The target is a pyridoxamine 5'-phosphate oxidase family protein from an unclassified Streptomyces.

Target sequence: MSRATVELPAGTRAFLTSPRTATLTTLRPDGTPHVTPVHFTFDATTGLVRVTTRAAARKARNVSAGGPAARVALCQADGFRWVTLEGRAAVTDDPACLAEAVRRYTARYRTAPPTPLDLVVVEIAVDRVLSLNL

Starting nanobody (VHH), numbered sequentially along the chain: QVQLVESGGGLVQAGGSLRLSCAASGITLSSSNVGWYRQAPGKERELVAGIYAGGALIYYADSVKGRFTISRDNAKNTVYLQMNSLKPEDTAVYYCAARERNKLGSLYWGQGTQVTVSS

This is the structural model for those sequences.
């Protein structure tokens, strides 16, 4: 298994592990932005961001419609401190991926995510990081 | 053609038990997300319990944790809801629902089975 590695300073890694809400930006089919608050997890070992949602949610449909080229941005901010994680995104309902996303969400937020029968995961392979004051 | 057929509902005294069954045809439940919703009069339909494809992820609503158990028999293509320590608040129509992987927006629904818990 090849590993996508995103080397982050210790302060940035700590910031990304705190149980905060981020914003996720996806593009509608007409190219206009859609932005909503999300809970997420980040795995620094693989560079993967996970966002649980429903299959019918606009963010999931936007990523699916964009195909293999779909890019998204996720921003976590706290006052003047912030990090943006950018990358290619895909939607999956693979059982192992669902279970892993639920496990990681629960560890970060200390409660299980909503788990409707149409649960999917938006997985973001992070390839660009922007940050300030971390 | 996908068909979900619920059975096992009925009238039961508070503190009693019922086991609901959902037999499926036209869909393989072991590779689907499948579960039980309920709807009480005047209330919205709520997910009570779910067992997800592969079986590693299982969900229960807080109101039923410790009392209800969802399980799946792959050989019979059937999902069960064991309902113990029933309360009048559990009175509702119970619906089996399933979602196939990689299908756009589709939840299949059964016709529902009435559960009535008398005090």
């Amino acid at each position: 298994m090849s590993r996508a590695t995103v080397e982050l300073p210790a302060g940035t890694r700590a910031f990304l592990t705190s149980p905060r809400t981020a914003t996720l930006t996806t593009l509608r089919p007409d190219g206009t932005p859609h932005v909503t608050p999300v809970h997420f997890t980040f795995d620094a070992t693989t560079g993967l961001v996970r966002v649980t949602t429903r299959a019918a949610a606009r963010k999931a449909r936007n990523v699916s419609a964009g195909g293999p080229a779909a890019r998204v941005a996720l921003c976590q901010a706290d006052g003047f401190r912030w990090v943006t994680l950018e990358g290619r995104a895909a939607v999956t309902d693979d059982p192992a991926c669902l279970a892993e996303a639920v496990r990681r969400y629960t560890a970060r937020y200390r409660t299980a995510p909503p788990t409707p029968l149409d649960l999917v995961v938006v997985e973001i392979a992070v390839d660009r990081v922007l940050s300030l004051n971390l | 053609q996908v068909q979900l057929v619920e059975s096992g509902g009925g009238l039961v005294q508070a503190g009693g038990s019922l086991r609901l069954s959902c037999a499926a045809s036209g869909i393989t439940l072991s590779s689907s997300n499948v579960g039980w919703y309920r709807q009480a009069p005047g209330k919205e339909r709520e997910l009570v319990a779910g067992i997800y494809a592969g079986g590693a992820l299982i969900y229960y609503a807080d109101s039923v944790k410790g009392r209800f158990t969802i399980s799946r028999d792959n050989a019979k293509n059937t999902v069960y809801l064991q309902m113990n320590s029933l309360k009048p608040e559990d009175t509702a129509v119970y619906y089996c629902a399933a979602r196939e992987r990689n299908k756009l927006g589709s939840l299949y629904w059964g016709q529902g089975t009435q559960v009535t818990v008398s005090s």

Every structure and effect described here is a prediction, and none rests on a binding measurement.

## Mutant 1: N33L, G35L, R99F

In the binder's CDR1, N33 packed against target L117 and hydrogen-bonded to its backbone, while G35 only grazed that leucine. In CDR3, R99 formed a salt bridge with target D93 and lay against D118.

Swapping all three for hydrophobic residues was predicted to impair binding severely. No reliable complex emerged, perhaps because polar partners for the target's backbone and acidic groups had been removed. The starting design remained the baseline, the design to beat.

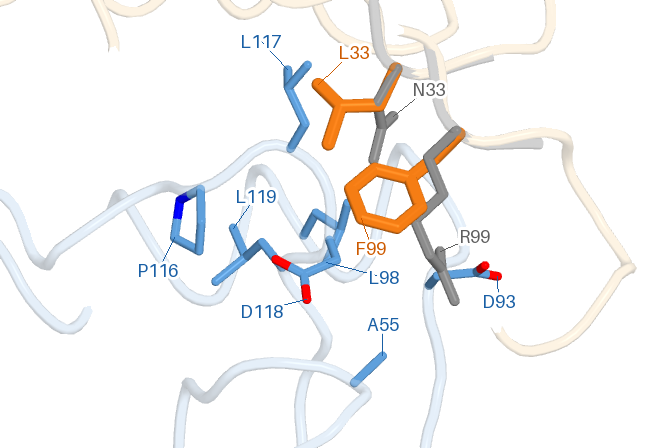
R99F and N33L overlaid on the earlier pose, with old side chains gray, new ones orange and target residues, including D93, L117 and D118, blue. In every panel, a dashed line is a polar contact in that particular model; a bond that most other predictions lack is treated as absent in the text.

## Mutant 2: G35N, Y59W, N102Y, L107P

Binder G35 and L107 bordered target L117, Y59 in CDR2 rested on target T115, and the backbone of N102 in CDR3 hydrogen-bonded to target D93.

Predicted affinity fell steeply, and the mutant was set aside. Its placement on the target was uncertain. Proline may have distorted CDR3, or asparagine crowded target L117, but no single swap could be blamed.

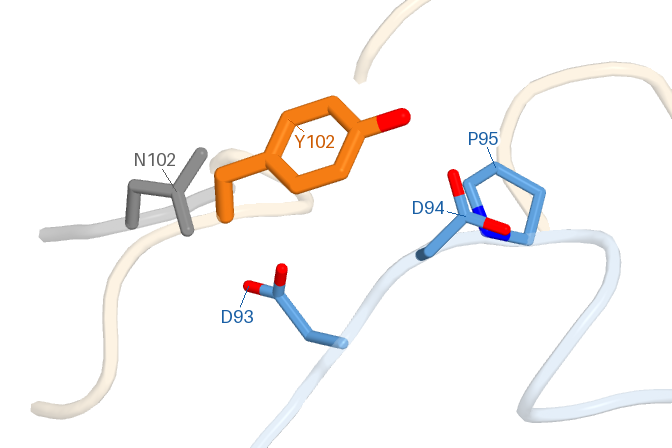
N102Y superimposed on the earlier pose near target D93, D94 and P95.

## Mutant 3: L57F, R101A, L107F

L57 in CDR2 touched V102 on a target helix, and binder L107 touched target L117. R101 in CDR3 packed against target D93 and P95, holding D93 through both a salt bridge and a hydrogen bond to its backbone.

The combination was predicted to be highly damaging and was dropped. No dependable binding mode was found. Alanine cannot reproduce arginine's polar interactions, a plausible cost, though the bulkier phenylalanines may also have contributed.

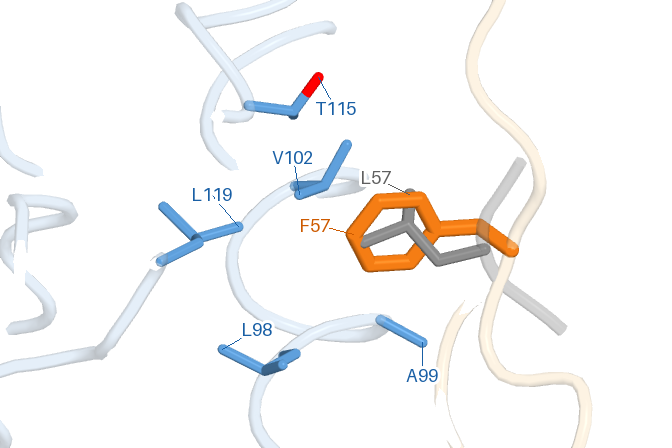
L57F beside target L98, A99 and V102.

## Mutant 4: Y52L, L57F, L107H

Y52 in CDR2 lay along the target loop T115, P116 and L117, hydrogen-bonding to the backbone of T115 and P116. Binder L57 and L107 contacted target V102 and L117, respectively.

This mutant was predicted to bind far more weakly, leaving the baseline unchanged. It could not be positioned with confidence. Losing a broad aromatic ring while reshaping both leucines may have spoiled the hydrophobic fit.

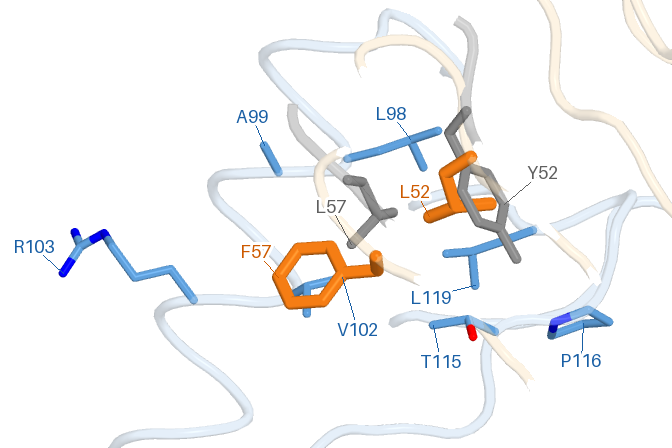
Y52L and L57F near target L98, V102, T115 and P116.

## Mutant 5: A56L

A56 in CDR2 was only just within reach of A99 on the target helix.

Leucine here was predicted to improve binding, and this mutant became the baseline. L56 packed against target P95 and A96. Its longer side chain probably covered nonpolar helix surface that a methyl group could not reach.

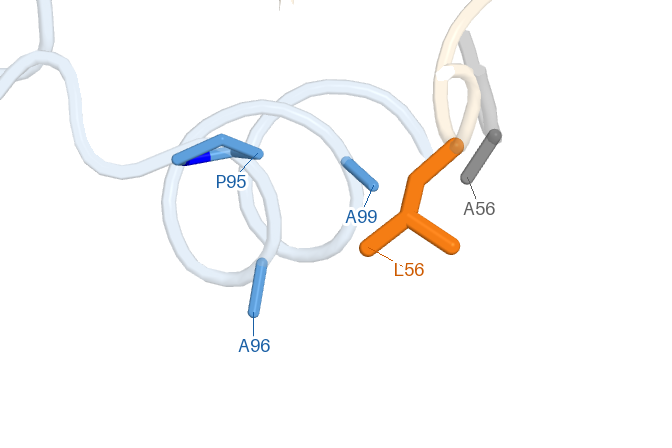
A56L next to target P95, A96 and A99.

## Mutant 6: G50D, A53V, R101F, L104N

Binder G50 and A53 in CDR2 and L104 in CDR3 made marginal contact with target L117, P95 and A55, respectively. Binder R101 supplied the salt bridge and hydrogen bond to target D93.

Together the swaps were predicted to diminish binding sharply, and none was kept. The complex was too uncertain to interpret. Placing a carboxylate near target L117 and removing a positive charge from beside D93 were both plausible liabilities.

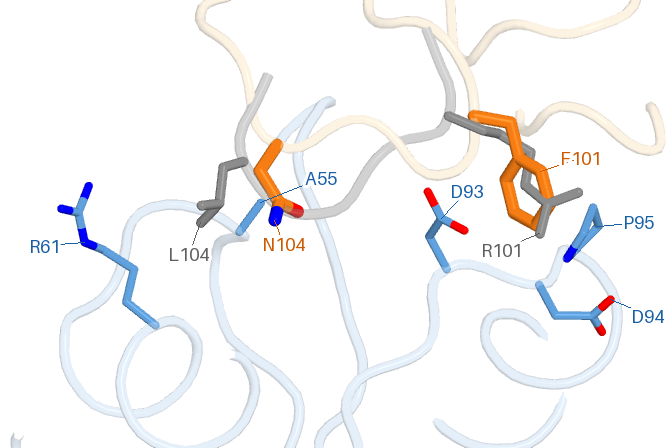
R101F and L104N overlaid on the earlier pose, with target A55, D93 and P95.

## Mutant 7: Y52F

This swap removed only the hydroxyl of binder Y52, the residue that packed along target T115 to L117 and hydrogen-bonded to that loop's backbone.

Predicted affinity rose, and F52 joined L56 in the baseline. The hydrogen bonds were gone, but the ring kept its loop contacts and also reached target L98. A purely nonpolar ring apparently suited the space between loop and helix better. A hydrogen bond does not always repay the cost of stripping water from a polar group.

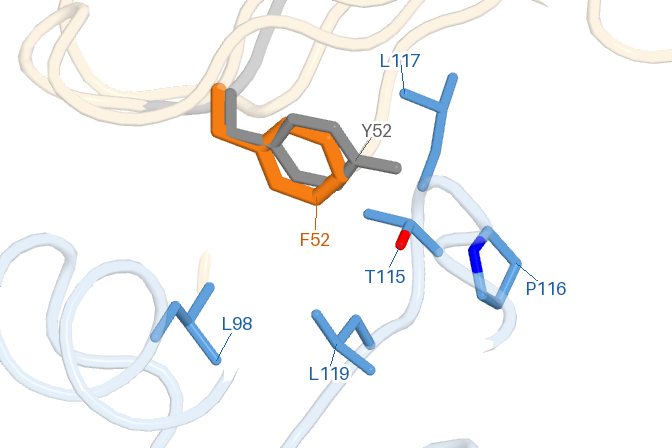
Y52F among target L98, T115, P116 and L117.

## Mutant 8: A53D, L57I, N102G

Binder A53 brushed target P95, L57 leaned on target V102, and N102 used its backbone to hydrogen-bond with target D93.

The set was predicted to impair binding greatly and was discarded. No convincing pose was obtained. An aspartate facing the nonpolar helix, not far from the target's own acidic residues, was one suspect, although it was never tested alone.

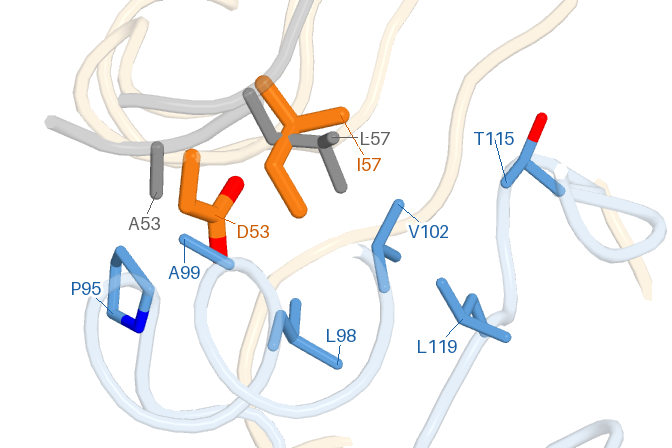
L57I and A53D facing target P95, L98, A99 and V102.

## Mutant 9: K103L

K103 in CDR3 had no persistent contact with the target.

On its own, the swap was predicted to be very damaging, so the baseline kept its lysine. The mutant had no trustworthy docking position. The contacts offered no explanation, since the lysine had no steady partner to lose.

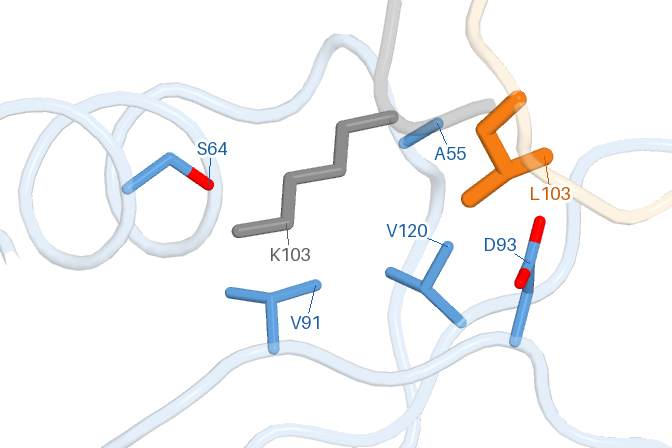
K103L superimposed on the earlier pose near target V91, D93 and V120.

## Mutant 10: V34S

V34 in CDR1 made only glancing contact with target L117.

Serine was predicted to be tolerated, with binding essentially unchanged, and the baseline stayed as it was. S34 remained just as peripheral, while binder F52 picked up a contact with target L119. Position 34 seemed to contribute little directly.

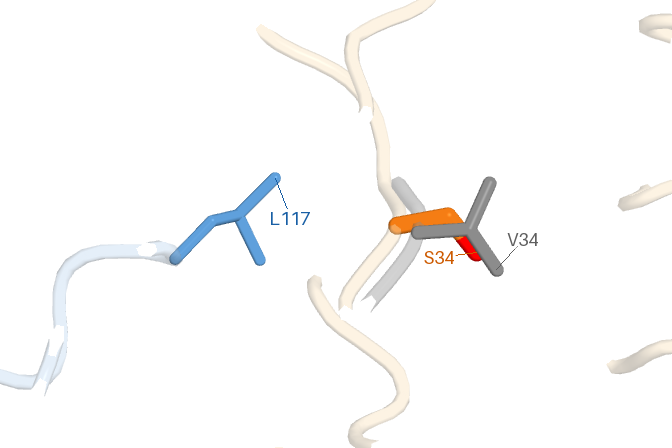
V34S close to target L117.

## Mutant 11: V34S, R99K, K103L

The two preceding swaps were combined with R99K. In the baseline, V34 skimmed target L117, K103 had no steady partner, and R99 formed a salt bridge with target D93 while packing on D118.

The trio was predicted to boost binding, and all three swaps entered the baseline. K99 gave up the salt bridge and packed against target L117 and D118, while L103 settled onto target V91 and D93. S34 stayed marginal, and binder R101 lost its hydrogen bond to the D93 backbone.

The smaller lysine may have left room for L103 beside target D93, though a role for S34 could not be excluded. A swap that fares badly alone can belong to a favorable combination.

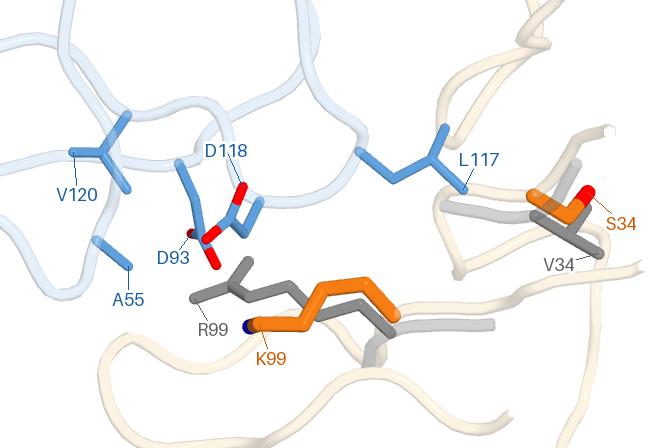
R99K and V34S with target D93, L117 and D118.

## Mutant 12: F52I, K99R, L103V

Binder F52 spanned target L98 and the T115 to L117 loop, K99 lay on target L117 and D118, and L103 covered target V91 and D93.

Predicted affinity fell a long way, and the baseline held. I52 lost target L98 and P116, R99 kept only D118, and V103 kept only V91. Binder R101 also lost its salt bridge. Binder A53 gained contacts with target P95 and L98, and L56 shifted from target A96 to A99. This rearrangement apparently could not make up for thinner packing elsewhere.

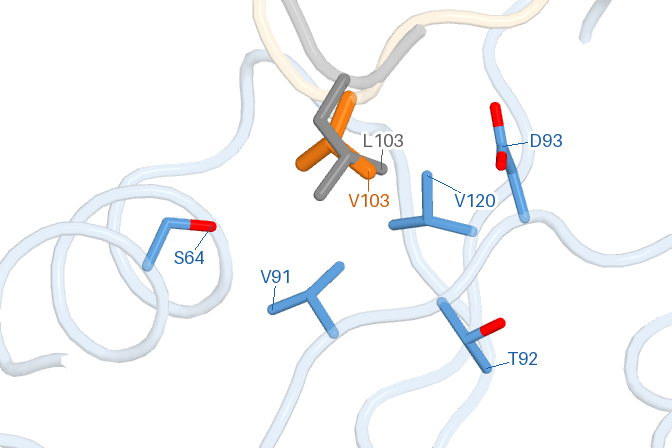
L103V near target V91, T92 and D93.

## Mutant 13: S34A, Y59W, A98Y, R101M

Binder S34 and A98, the latter in CDR3, sat at the fringe of target L117. Binder Y59 packed on target T115, and R101 lay across target D93 and P95, salt-bridged to the aspartate.

The mutant was predicted to bind much more weakly and was not retained. W59 added a hydrogen bond to target T115, A34 stayed peripheral, and Y98 found no lasting contact. M101 preserved the packing but could not form the salt bridge. That lost charge was a likely cause, although the bulky Y98 could also have disturbed CDR3.

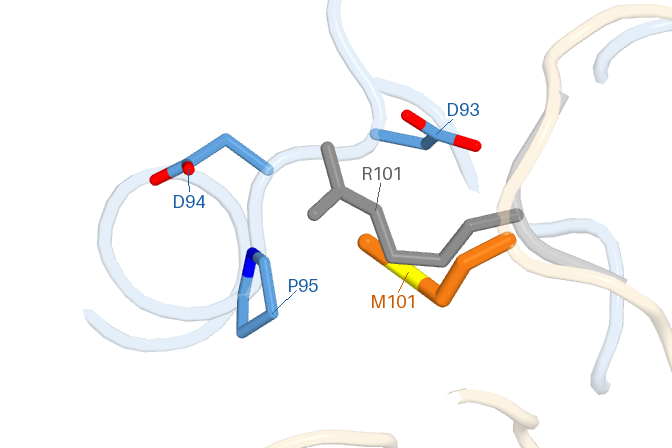
R101M beside target D93, D94 and P95.

## Mutant 14: K99E

This swap reversed the charge of binder K99, which rested against target L117 and D118.

Glutamate was predicted to diminish binding drastically, so lysine stayed. No credible complex was modelled. Repulsion from target D118 and nearby D93 was the likely reason: even without a salt bridge, a positive residue probably suited these acidic surroundings.

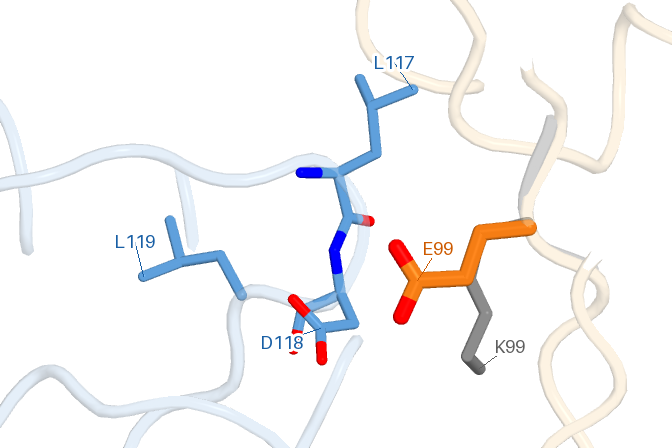
K99E overlaid on the earlier pose by target L117, D118 and L119.

## Mutant 15: S31T, N102G, L104S, S106P

S31 in CDR1 and L104 and S106 in CDR3 had no stable target contacts in the baseline. Binder N102 hydrogen-bonded to target D93 through its backbone.

These swaps were predicted to be advantageous as a group, and all were carried forward. G102 kept the backbone bond, which needs no side chain, while T31, S104 and P106 still made no steady contact. Binder R101 regained its hydrogen bond to the D93 backbone, and L103 extended to target T92. Glycine's flexibility and proline's stiffness may have helped CDR3 adopt a better-fitting shape, but their individual effects were not separated.

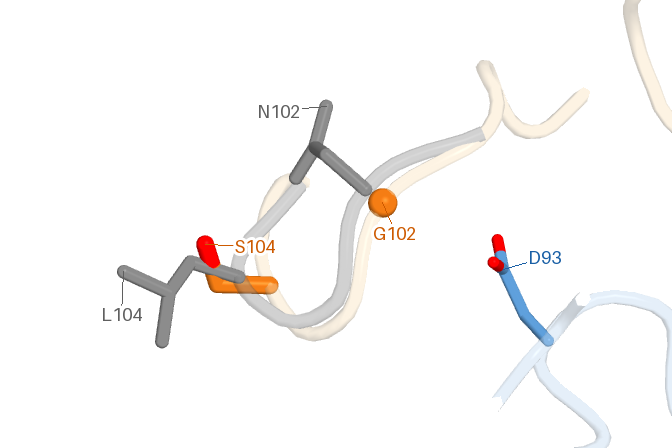
N102G and L104S with target D93.

## Mutant 16: F52L

The ring of binder F52 bridged target L98 on the helix and T115, P116 and L117 on the loop.

Leucine was predicted to impair binding, and the baseline kept phenylalanine. L52 touched target T115, L117 and L119 but missed L98 and P116. As in mutant 12, binder A53 met target P95 and L98, and L56 slid from target A96 to A99. Binder R101 lost its hydrogen bond to the D93 backbone. This single swap suggested that the ring's size and flat shape mattered beyond hydrophobicity alone.

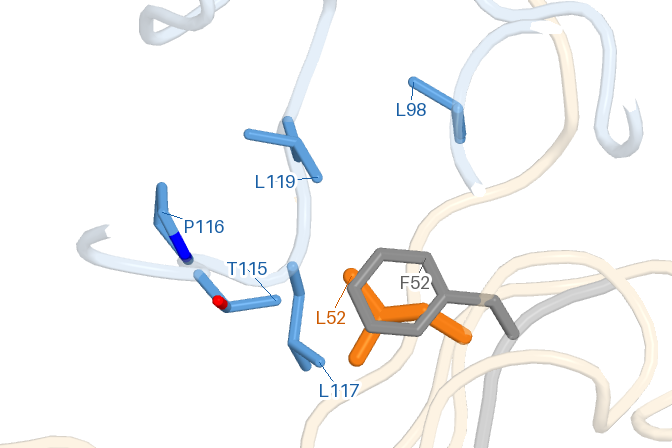
F52L amid target L98, T115, P116, L117 and L119.

## Mutant 17: F52M, L56Y, R101N

Binder F52 packed between target L98 and the T115 to L117 loop, L56 covered target P95 and A96, and R101 gripped target D93 while lying against P95.

The three swaps were predicted to be strongly damaging and were rejected. M52 contacted only target T115 and L119, Y56 kept only P95, and N101 scarcely reached D93 or P95. Each site lost interactions, so the decline may well have been shared among them.

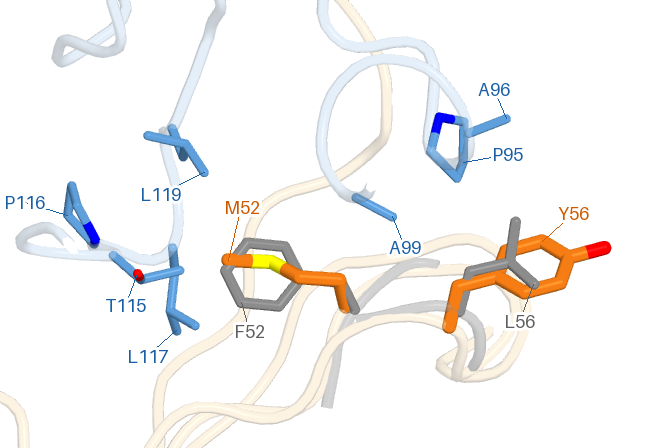
F52M and L56Y near target P95, A96, T115 and L119.

## What the predictions favor

The best design was mutant 15, predicted to bind far more tightly than the starting nanobody. It carried S31T, V34S, Y52F, A56L, R99K, N102G, K103L, L104S and S106P.

Final sequence: QVQLVESGGGLVQAGGSLRLSCAASGITLSTSNSGWYRQAPGKERELVAGIFAGGLLIYYADSVKGRFTISRDNAKNTVYLQMNSLKPEDTAVYYCAAKERGLSGPLYWGQGTQVTVSS

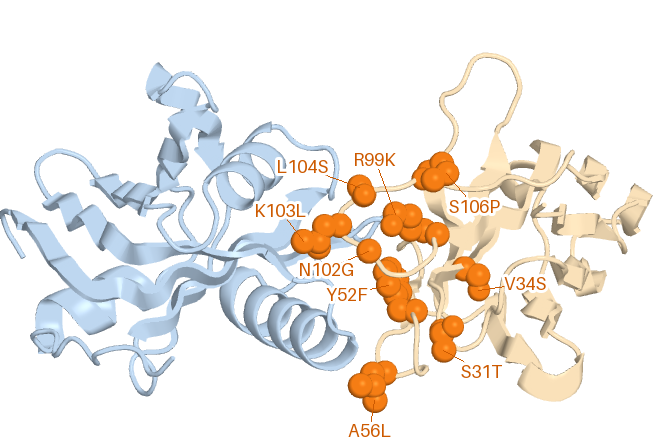
The whole final complex, with the target pale blue, the binder pale orange and side chains that differ from the start as orange spheres.

Around target T115 to L117, the predictions favor a largely nonpolar surface. Binder N33, Y37, L47 and F52 enclosed target L117, with N33 also hydrogen-bonding to its backbone, while Y59 rested on target T115. Phenylalanine was preferred at binder position 52, reaching across to target L98. On the target helix from P95 to V102, binder L56 and L57 provided aliphatic packing, with the clearest evidence for L56.

Near target D93 and D118, the predictions favor positive charge: arginine at binder position 101 for the salt bridge to D93, and lysine at 99 against D118, which binder L107 also touched. Binder position 102 contributed through its backbone, so glycine sufficed. Binder L103 packed on target V91 to D93, but was favored only in the company of K99 and S34.

The predictions argue most directly against an acidic residue at binder position 99 and against trading the ring at 52 for an aliphatic side chain. Replacing R101, altering L57 or L107, and enlarging G35, G50 or A53 also accompanied large predicted losses, but only alongside other swaps, so those warnings are less certain.